Client: A loop phenylalanine, ringed by both antibody chains, stands out in this site on the HIRAN domain-containing protein of Methanobrevibacter smithii.

The target is: MTIVGTSFQKQVQFKEGMKLKLVKEPDNSYDKDAIVVYVGSDKVGYVANSSKTNFSKSSMASELKNLPKISYAWYLTDYFDYHIAKLKWE

The starting antibody Fv is: VH: QVQLVQSGAEVKKPGASVKVSCKASGYTFTDLPIHWVRQAPGQGLEWMGRIFAGDGVTKYAPRLQDRVTMTRDTSTSTVYMELSSLRSEDTAVYYCARPGDDGQAGLLYWGQGTTVTVSS VL: DVVMTQSPLSLPVTLGQPASISCKSSQSLQFSNLVNALNWFQQRPGQSPRRLIYEASNRDSGVPDRFSGSGSGTDFTLKISRVEAEDVGVYYCMQVLKLPGTFGQGTRLEIK

Folding the sequences together gives this model.
Amino acid sequence: MTIVGTSFQKQVQFKEGMKLKLVKEPDNSYDKDAIVVYVGSDKVGYVANSSKTNFSKSSMASELKNLPKISYAWYLTDYFDYHIAKLKWE
Amino acid sequence: QVQLVQSGAEVKKPGASVKVSCKASGYTFTDLPIHWVRQAPGQGLEWMGRIFAGDGVTKYAPRLQDRVTMTRDTSTSTVYMELSSLRSEDTAVYYCARPGDDGQAGLLYWGQGTTVTVSS
Amino acid sequence: DVVMTQSPLSLPVTLGQPASISCKSSQSLQFSNLVNALNWFQQRPGQSPRRLIYEASNRDSGVPDRFSGSGSGTDFTLKISRVEAEDVGVYYCMQVLKLPGTFGQGTRLEIK
């Protein structure tokens, strides 16, 4: 998955293997499929849900509807403009 | 259709600053970053930095980070690049550029370029 | 930073003949076995750069099929199967794996 909207927090230095908390936000007025991303208690962004903001080889939030309200991901790497995370560590 | 339209040519003296604008149209401005790339006369291309239009987060080339500032105005869909403490070697054509729409890394759409001449 | 090295820097070519431009990176541009993070650009005299190739081998829309990209890892090639007069300009490779993005020095293609 691609993480977007990272400006609302002090810059979190993403590192490979960093655990991310994913929280569904079904009452989001802009996107009912919105998934918020946290590091600890800090909101660090959203899962991308547009073909323009999403790396083409990663899943968008609308493709992750089967996730529970709270789930986890792990930071993988930066790739040019993209912040890439994965849903399973191994 | 995607367009990036830049401000006009500038002539500056050493030690001054220049601020170049890049107005975006034909897409949702806040969805994608804008990059800046410059080209000295007869020379190759040098990446200067980029700004995410949605949140204003920047990254600058280390060689320029002390002198470059990028900002944006979401109400006018415009990005600005400001370079301070100008030197003659900053004489170049300055381009803004944007990634493609299909989620691949790179720079697809380019502005027309802005010539900045620094002369004493 | 990732260093990009192009060769040749000057490439005189006869109309209708093939041209080949090499681009080498100081580190692998392969991202997670998915893509090679390399763009190719053409810059005609007095114009902005135009992207020809993304992900090392994919032609952008509107790019003539006489242009092709190949290679992986650290070694990449842009080929023009039959050079036309409109192909005069400077060609750049750019690594798009990491920021800062970095360009090759450019290859000036001229008709001899």

Consultant: That is target Phe80. The complexes here are modelled, and every binding outcome is a prediction drawn from them, not a measurement. Antibody residues are marked heavy or light, numbered sequentially along each chain. Each step mutates the incumbent, the best design so far.

Client: Light Val96, in CDR-L3, rests against target Phe80. Evaluate the effect of light Val96→Leu.

Consultant: Predicted affinity decreases sharply, so the start remains the incumbent. No reliable bound arrangement emerges; the space beside target Phe80 may be too tight for leucine.

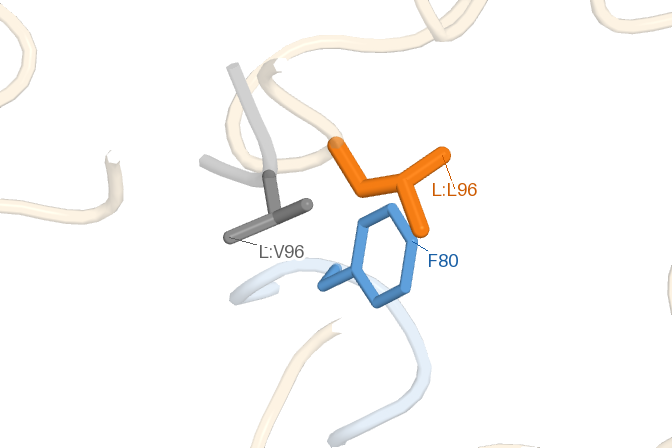
Light Val96→Leu, laid onto the earlier pose beside target Phe80, with the old side chain gray, the new orange and the target blue. Each close-up shows one of several predicted models, with close polar atoms joined by dashes; the text counts only contacts that most of the models share.

Client: Heavy Pro99, in CDR-H3, grazes target Asp81. Is the heavy Pro99→Arg variant a stronger binder?

Consultant: Yes, it is predicted to be stronger, and becomes the incumbent. Arginine lies against target Asp81 and Tyr82, forming a salt bridge to the first and a hydrogen bond to the second. Its reach and charge probably outweigh the contacts lost elsewhere, including heavy Arg50's salt bridge to the same aspartate.

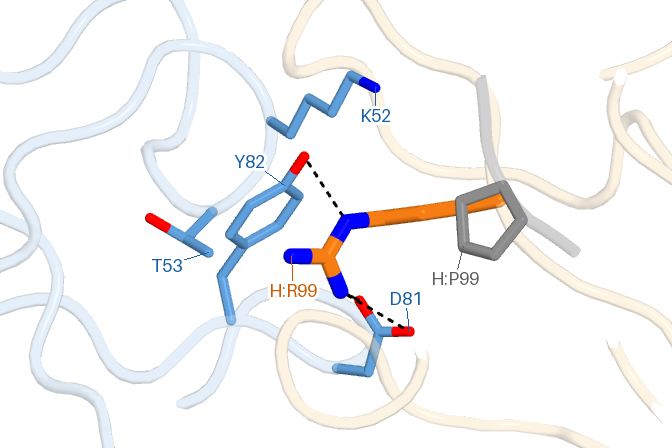
Heavy Pro99→Arg with target Lys52, Thr53, Asp81 and Tyr82.

Client: Heavy His35, in CDR-H1, contacts target Phe80 and Asp81, hydrogen-bonding to the latter. Does heavy His35→Asn lose or gain affinity?

Consultant: It loses predicted affinity, so histidine stays. Asparagine keeps the hydrogen bond but gives up the packing against both residues, suggesting that the ring's bulk matters too.

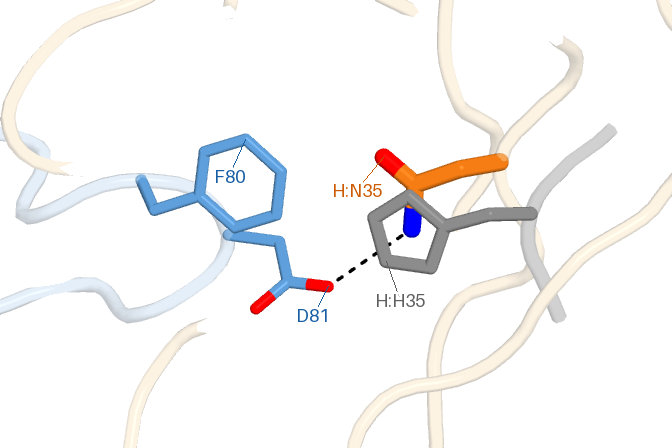
Heavy His35→Asn with target Phe80 and Asp81.

Client: Nearby, heavy Pro33 sits against target Asp81. Would heavy Pro33→Leu be expected to raise or lower binding?

Consultant: Lower it, most likely, so proline stays. Leucine touches the same aspartate, leaving the drop unexplained by contacts. Proline's rigidity may help shape CDR-H1.

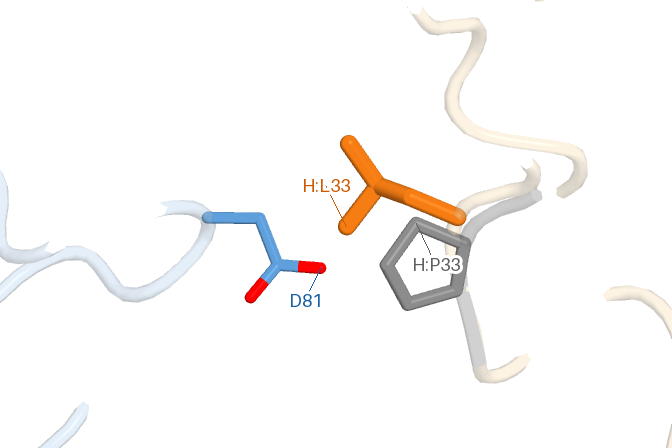
Heavy Pro33→Leu with target Asp81.

Client: Heavy Phe52, in CDR-H2, now leans on target His83. Give a verdict on heavy Phe52→Leu: tighter, looser or the same?

Consultant: About the same, by prediction, and the incumbent stands. Leucine only brushes target His83, and light Phe31 loses contact with target Ile84. Neither contact seems decisive.

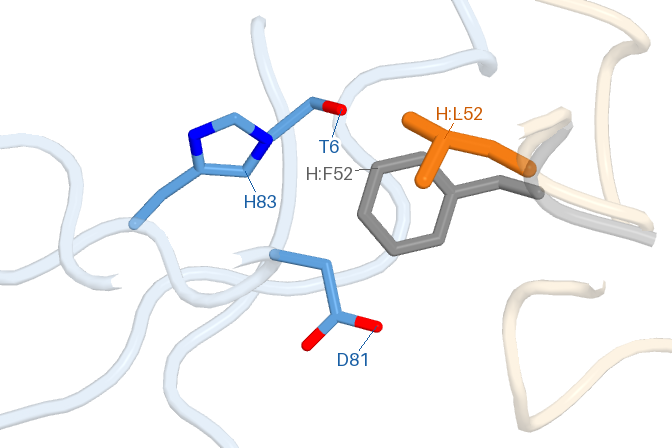
Heavy Phe52→Leu with target Thr6, Asp81 and His83.

Client: In CDR-H3, heavy Asp101 skims target Ser51 and Lys52, while heavy Ala105 nestles against target Tyr79 and Phe80. Evaluate heavy Asp101→Ser together with heavy Ala105→Phe.

Consultant: Computed affinity decreases greatly, and neither is kept. The variant cannot be placed with confidence. A phenyl ring could crowd the target's two aromatics, but this step cannot separate the mutations.

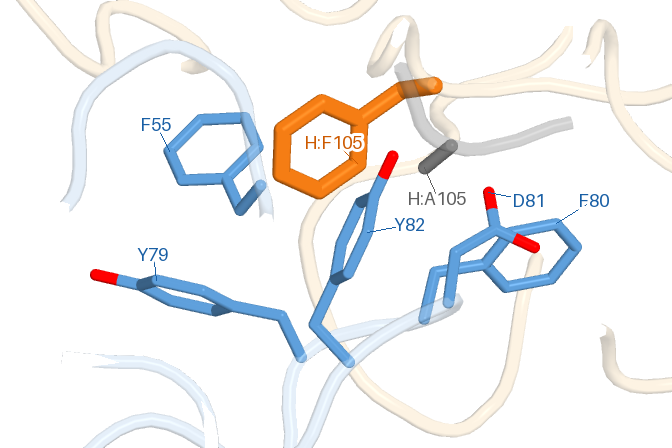
Heavy Ala105→Phe with target Phe55, Tyr79, Phe80, Asp81 and Tyr82.

Client: Heavy Leu32, in CDR-H1, just reaches target Lys52, and heavy Arg99 holds target Asp81 and Tyr82. Is a variant with heavy Leu32→Asp and heavy Arg99→Gln stronger?

Consultant: No, it is predicted to be far weaker, and both are dropped. There is no dependable complex to inspect. Glutamine cannot form a salt bridge, and aspartate adds negative charge to a loop facing target Asp81; either could contribute.

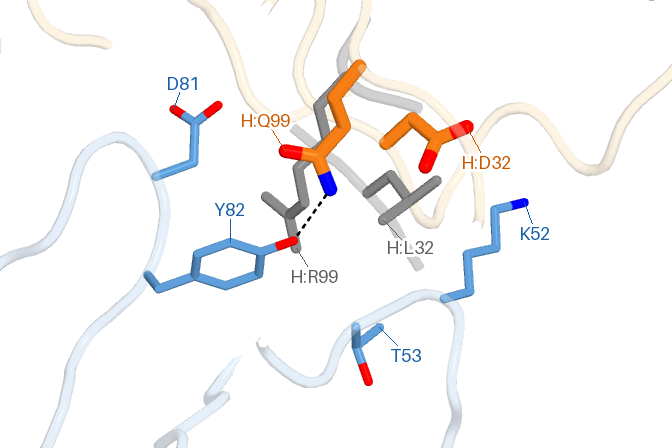
Heavy Arg99→Gln and Leu32→Asp with target Lys52, Thr53, Asp81 and Tyr82.

Client: Light Ser32, in CDR-L1, grazes target Leu76. Light Leu97, in CDR-L3, lies against target Tyr79 and shares a backbone hydrogen bond with target Phe80. Do light Ser32→Leu and light Leu97→Trp together lose or gain affinity?

Consultant: They gain predicted affinity, and both join the incumbent. The new leucine packs against target Leu76, while tryptophan preserves both of its predecessor's interactions. Elsewhere, heavy Phe52 regains target Asp81 and light Phe31 loses target Ile84. More hydrophobic surface along this target strand plausibly helps, though neither mutation earns the credit alone.

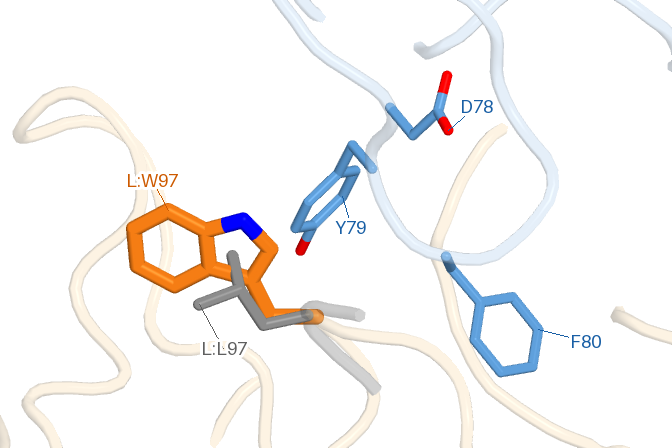
Light Leu97→Trp with target Asp78, Tyr79 and Phe80.

Client: Heavy Arg99 still bonds to target Asp81 and Tyr82. Would heavy Arg99→His raise or lower binding?

Consultant: It is expected to lower it, so arginine stays. Histidine touches target Asp81 but loses the salt bridge and the hold on target Tyr82. Heavy Arg50 recovers its own bridge, apparently without compensating. Histidine is probably too short and too seldom charged.

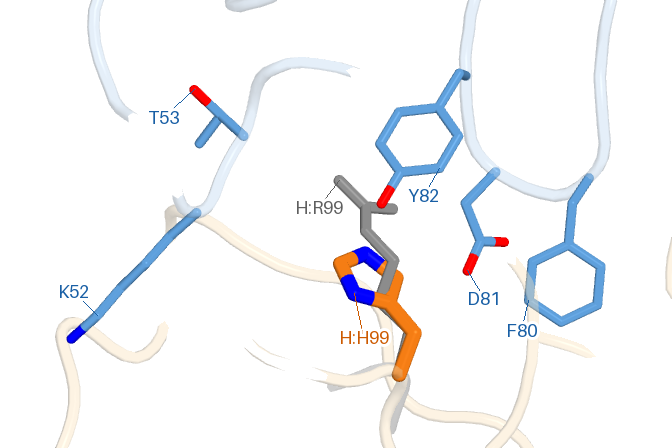
Heavy Arg99→His with target Lys52, Thr53, Phe80, Asp81 and Tyr82.

Client: Light Val96 still meets target Phe80, now with tryptophan next door. What is the verdict on light Val96→Leu in this setting?

Consultant: Much looser, as modelled, so valine stays. Again no trustworthy pose appears. The same result in two backgrounds supports a size limit, although valine's branching near the backbone may also matter.

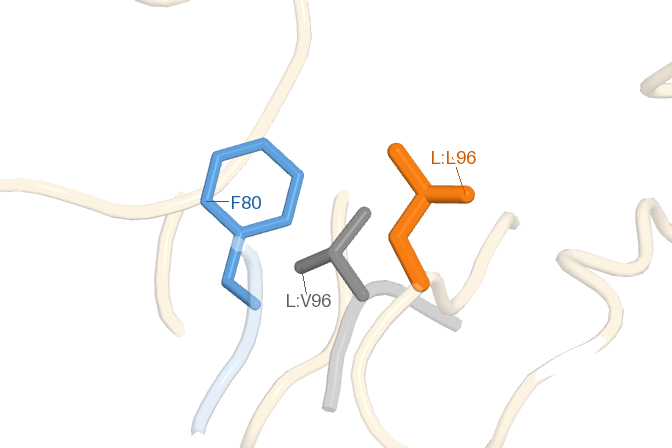
Light Val96→Leu with target Phe80.

Client: Heavy Ala105 sits against target Tyr79 and Phe80. Evaluate heavy Ala105→Met alone.

Consultant: Predicted affinity decreases steeply, and alanine is retained. The bound geometry is uncertain, but even a flexible hydrophobic chain seems not to fit. Crowding would also be consistent with the earlier phenylalanine variant.

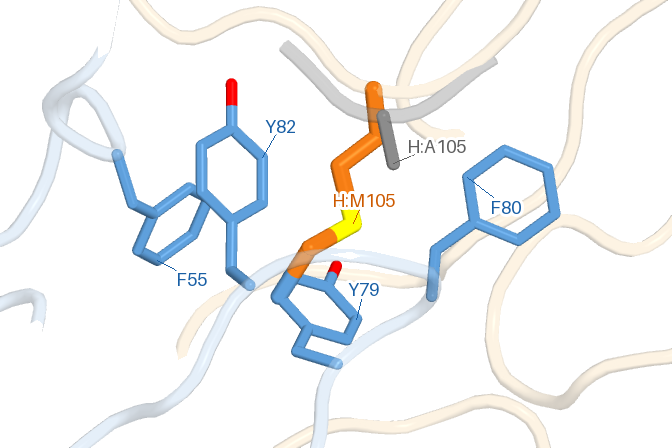
Heavy Ala105→Met with target Phe55, Tyr79, Phe80 and Tyr82.

Client: Light Val35, in CDR-L1, presses against target Lys57. Is the light Val35→Asn variant stronger?

Consultant: No, it is a weaker binder in the predictions, so valine stays. Asparagine only brushes target Phe55, Lys57 and Tyr79, though heavy Gln104 gains a hydrogen bond to target Ser56. Lysine's long hydrocarbon stem may suit a nonpolar neighbor better.

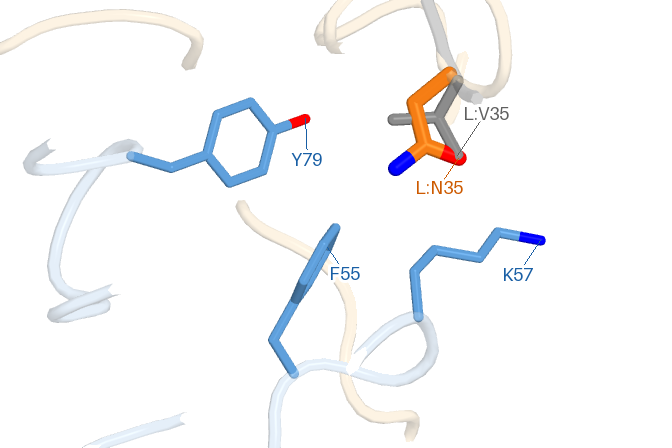
Light Val35→Asn with target Phe55, Lys57 and Tyr79.

Client: Heavy Gly106, in CDR-H3, makes glancing contact with target Phe80. Does heavy Gly106→Pro lose or gain affinity?

Consultant: It loses a great deal of computed affinity, and the incumbent holds. No convincing placement results. Proline restricts the backbone and removes its amide hydrogen, which could distort the loop beside target Phe80.

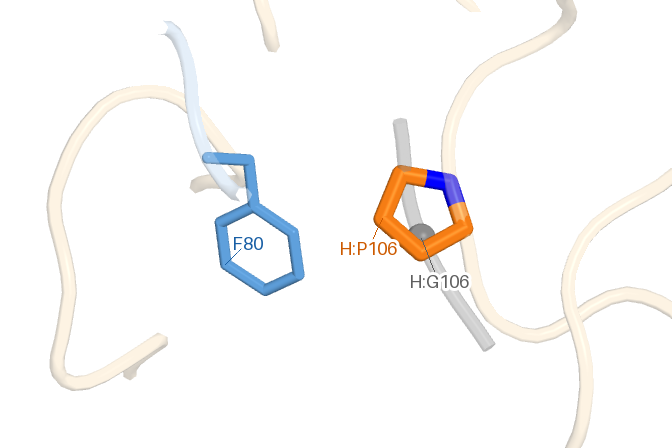
Heavy Gly106→Pro with target Phe80.

Client: Heavy Asp55, in CDR-H2, now scarcely reaches target Gly5 and Ser7. Would heavy Asp55→Gly be expected to raise or lower binding?

Consultant: Raise it, most likely, and it is carried forward. Glycine's backbone hydrogen-bonds to target Ser7, and heavy Phe52 also settles against that serine. Removing the side chain may let the loop approach more closely.

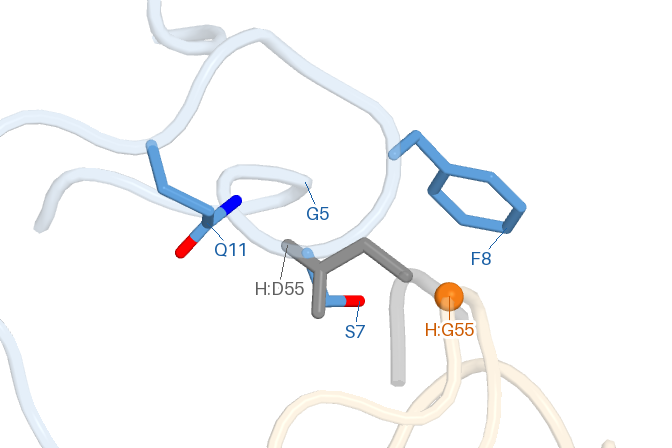
Heavy Asp55→Gly with target Gly5, Ser7, Phe8 and Gln11.

Client: In CDR-H3, heavy Asp101 skims target Ser51 and Lys52, and heavy Gly103 hydrogen-bonds through its backbone to target Ser56. Give a verdict on heavy Asp101→Tyr with heavy Gly103→Thr.

Consultant: Far looser, by prediction, so neither is kept. Tyrosine lies against target Lys52, and heavy Arg99 reaches target Phe80, but threonine makes no lasting target contact. Losing the bonds to target Ser56 is a plausible cause, although the tyrosine may share the blame.

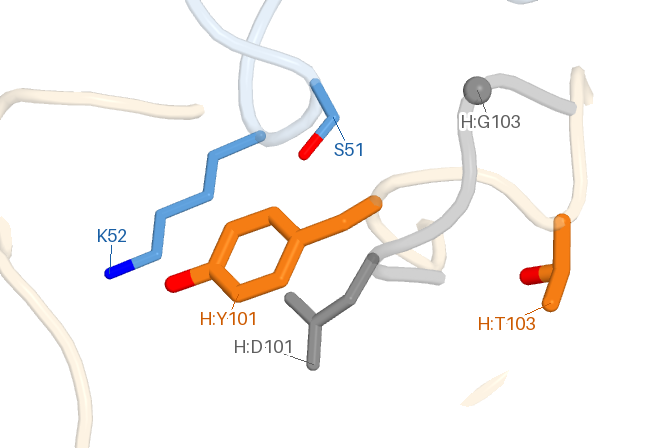
Heavy Gly103→Thr and Asp101→Tyr with target Ser51 and Lys52, the old binder laid onto the new pose.

Client: Which design is best overall?

Consultant: The one carrying heavy Pro99→Arg, heavy Asp55→Gly, light Ser32→Leu and light Leu97→Trp. It is predicted to bind far better than the start, with moderate confidence in the modelled interface.

Its sequence is: VH: QVQLVQSGAEVKKPGASVKVSCKASGYTFTDLPIHWVRQAPGQGLEWMGRIFAGGGVTKYAPRLQDRVTMTRDTSTSTVYMELSSLRSEDTAVYYCARRGDDGQAGLLYWGQGTTVTVSS VL: DVVMTQSPLSLPVTLGQPASISCKSSQSLQFLNLVNALNWFQQRPGQSPRRLIYEASNRDSGVPDRFSGSGSGTDFTLKISRVEAEDVGVYYCMQVWKLPGTFGQGTRLEIK

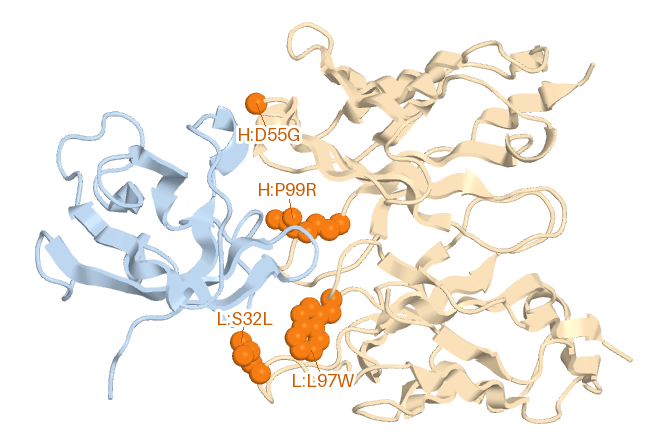
The whole final complex, target pale blue and binder pale orange, with side chains that differ from the start as orange spheres.

Client: What does this target want from a binder?

Consultant: The predictions favor a close fit around target Tyr79 and Phe80, with compact residues at light Val96, heavy Ala105 and heavy Gly106. At target Asp81, they favor heavy Pro33, the hydrogen-bonding ring of heavy His35, and the long, positive heavy Arg99, which also reaches target Tyr82.

Farther out, they favor nonpolar light Val35 against target Lys57 and, as a pair, light Leu32 and Trp97 against target Leu76 and Tyr79. Glycine appears to suit places where the backbone does the bonding: heavy Gly55 at target Ser7 and, less certainly, heavy Gly103 at target Ser56.

They argue against adding bulk at light 96 or heavy 105, putting proline at heavy 106, trading heavy His35 or light Val35 for asparagine, and giving up the reach and charge of heavy Arg99.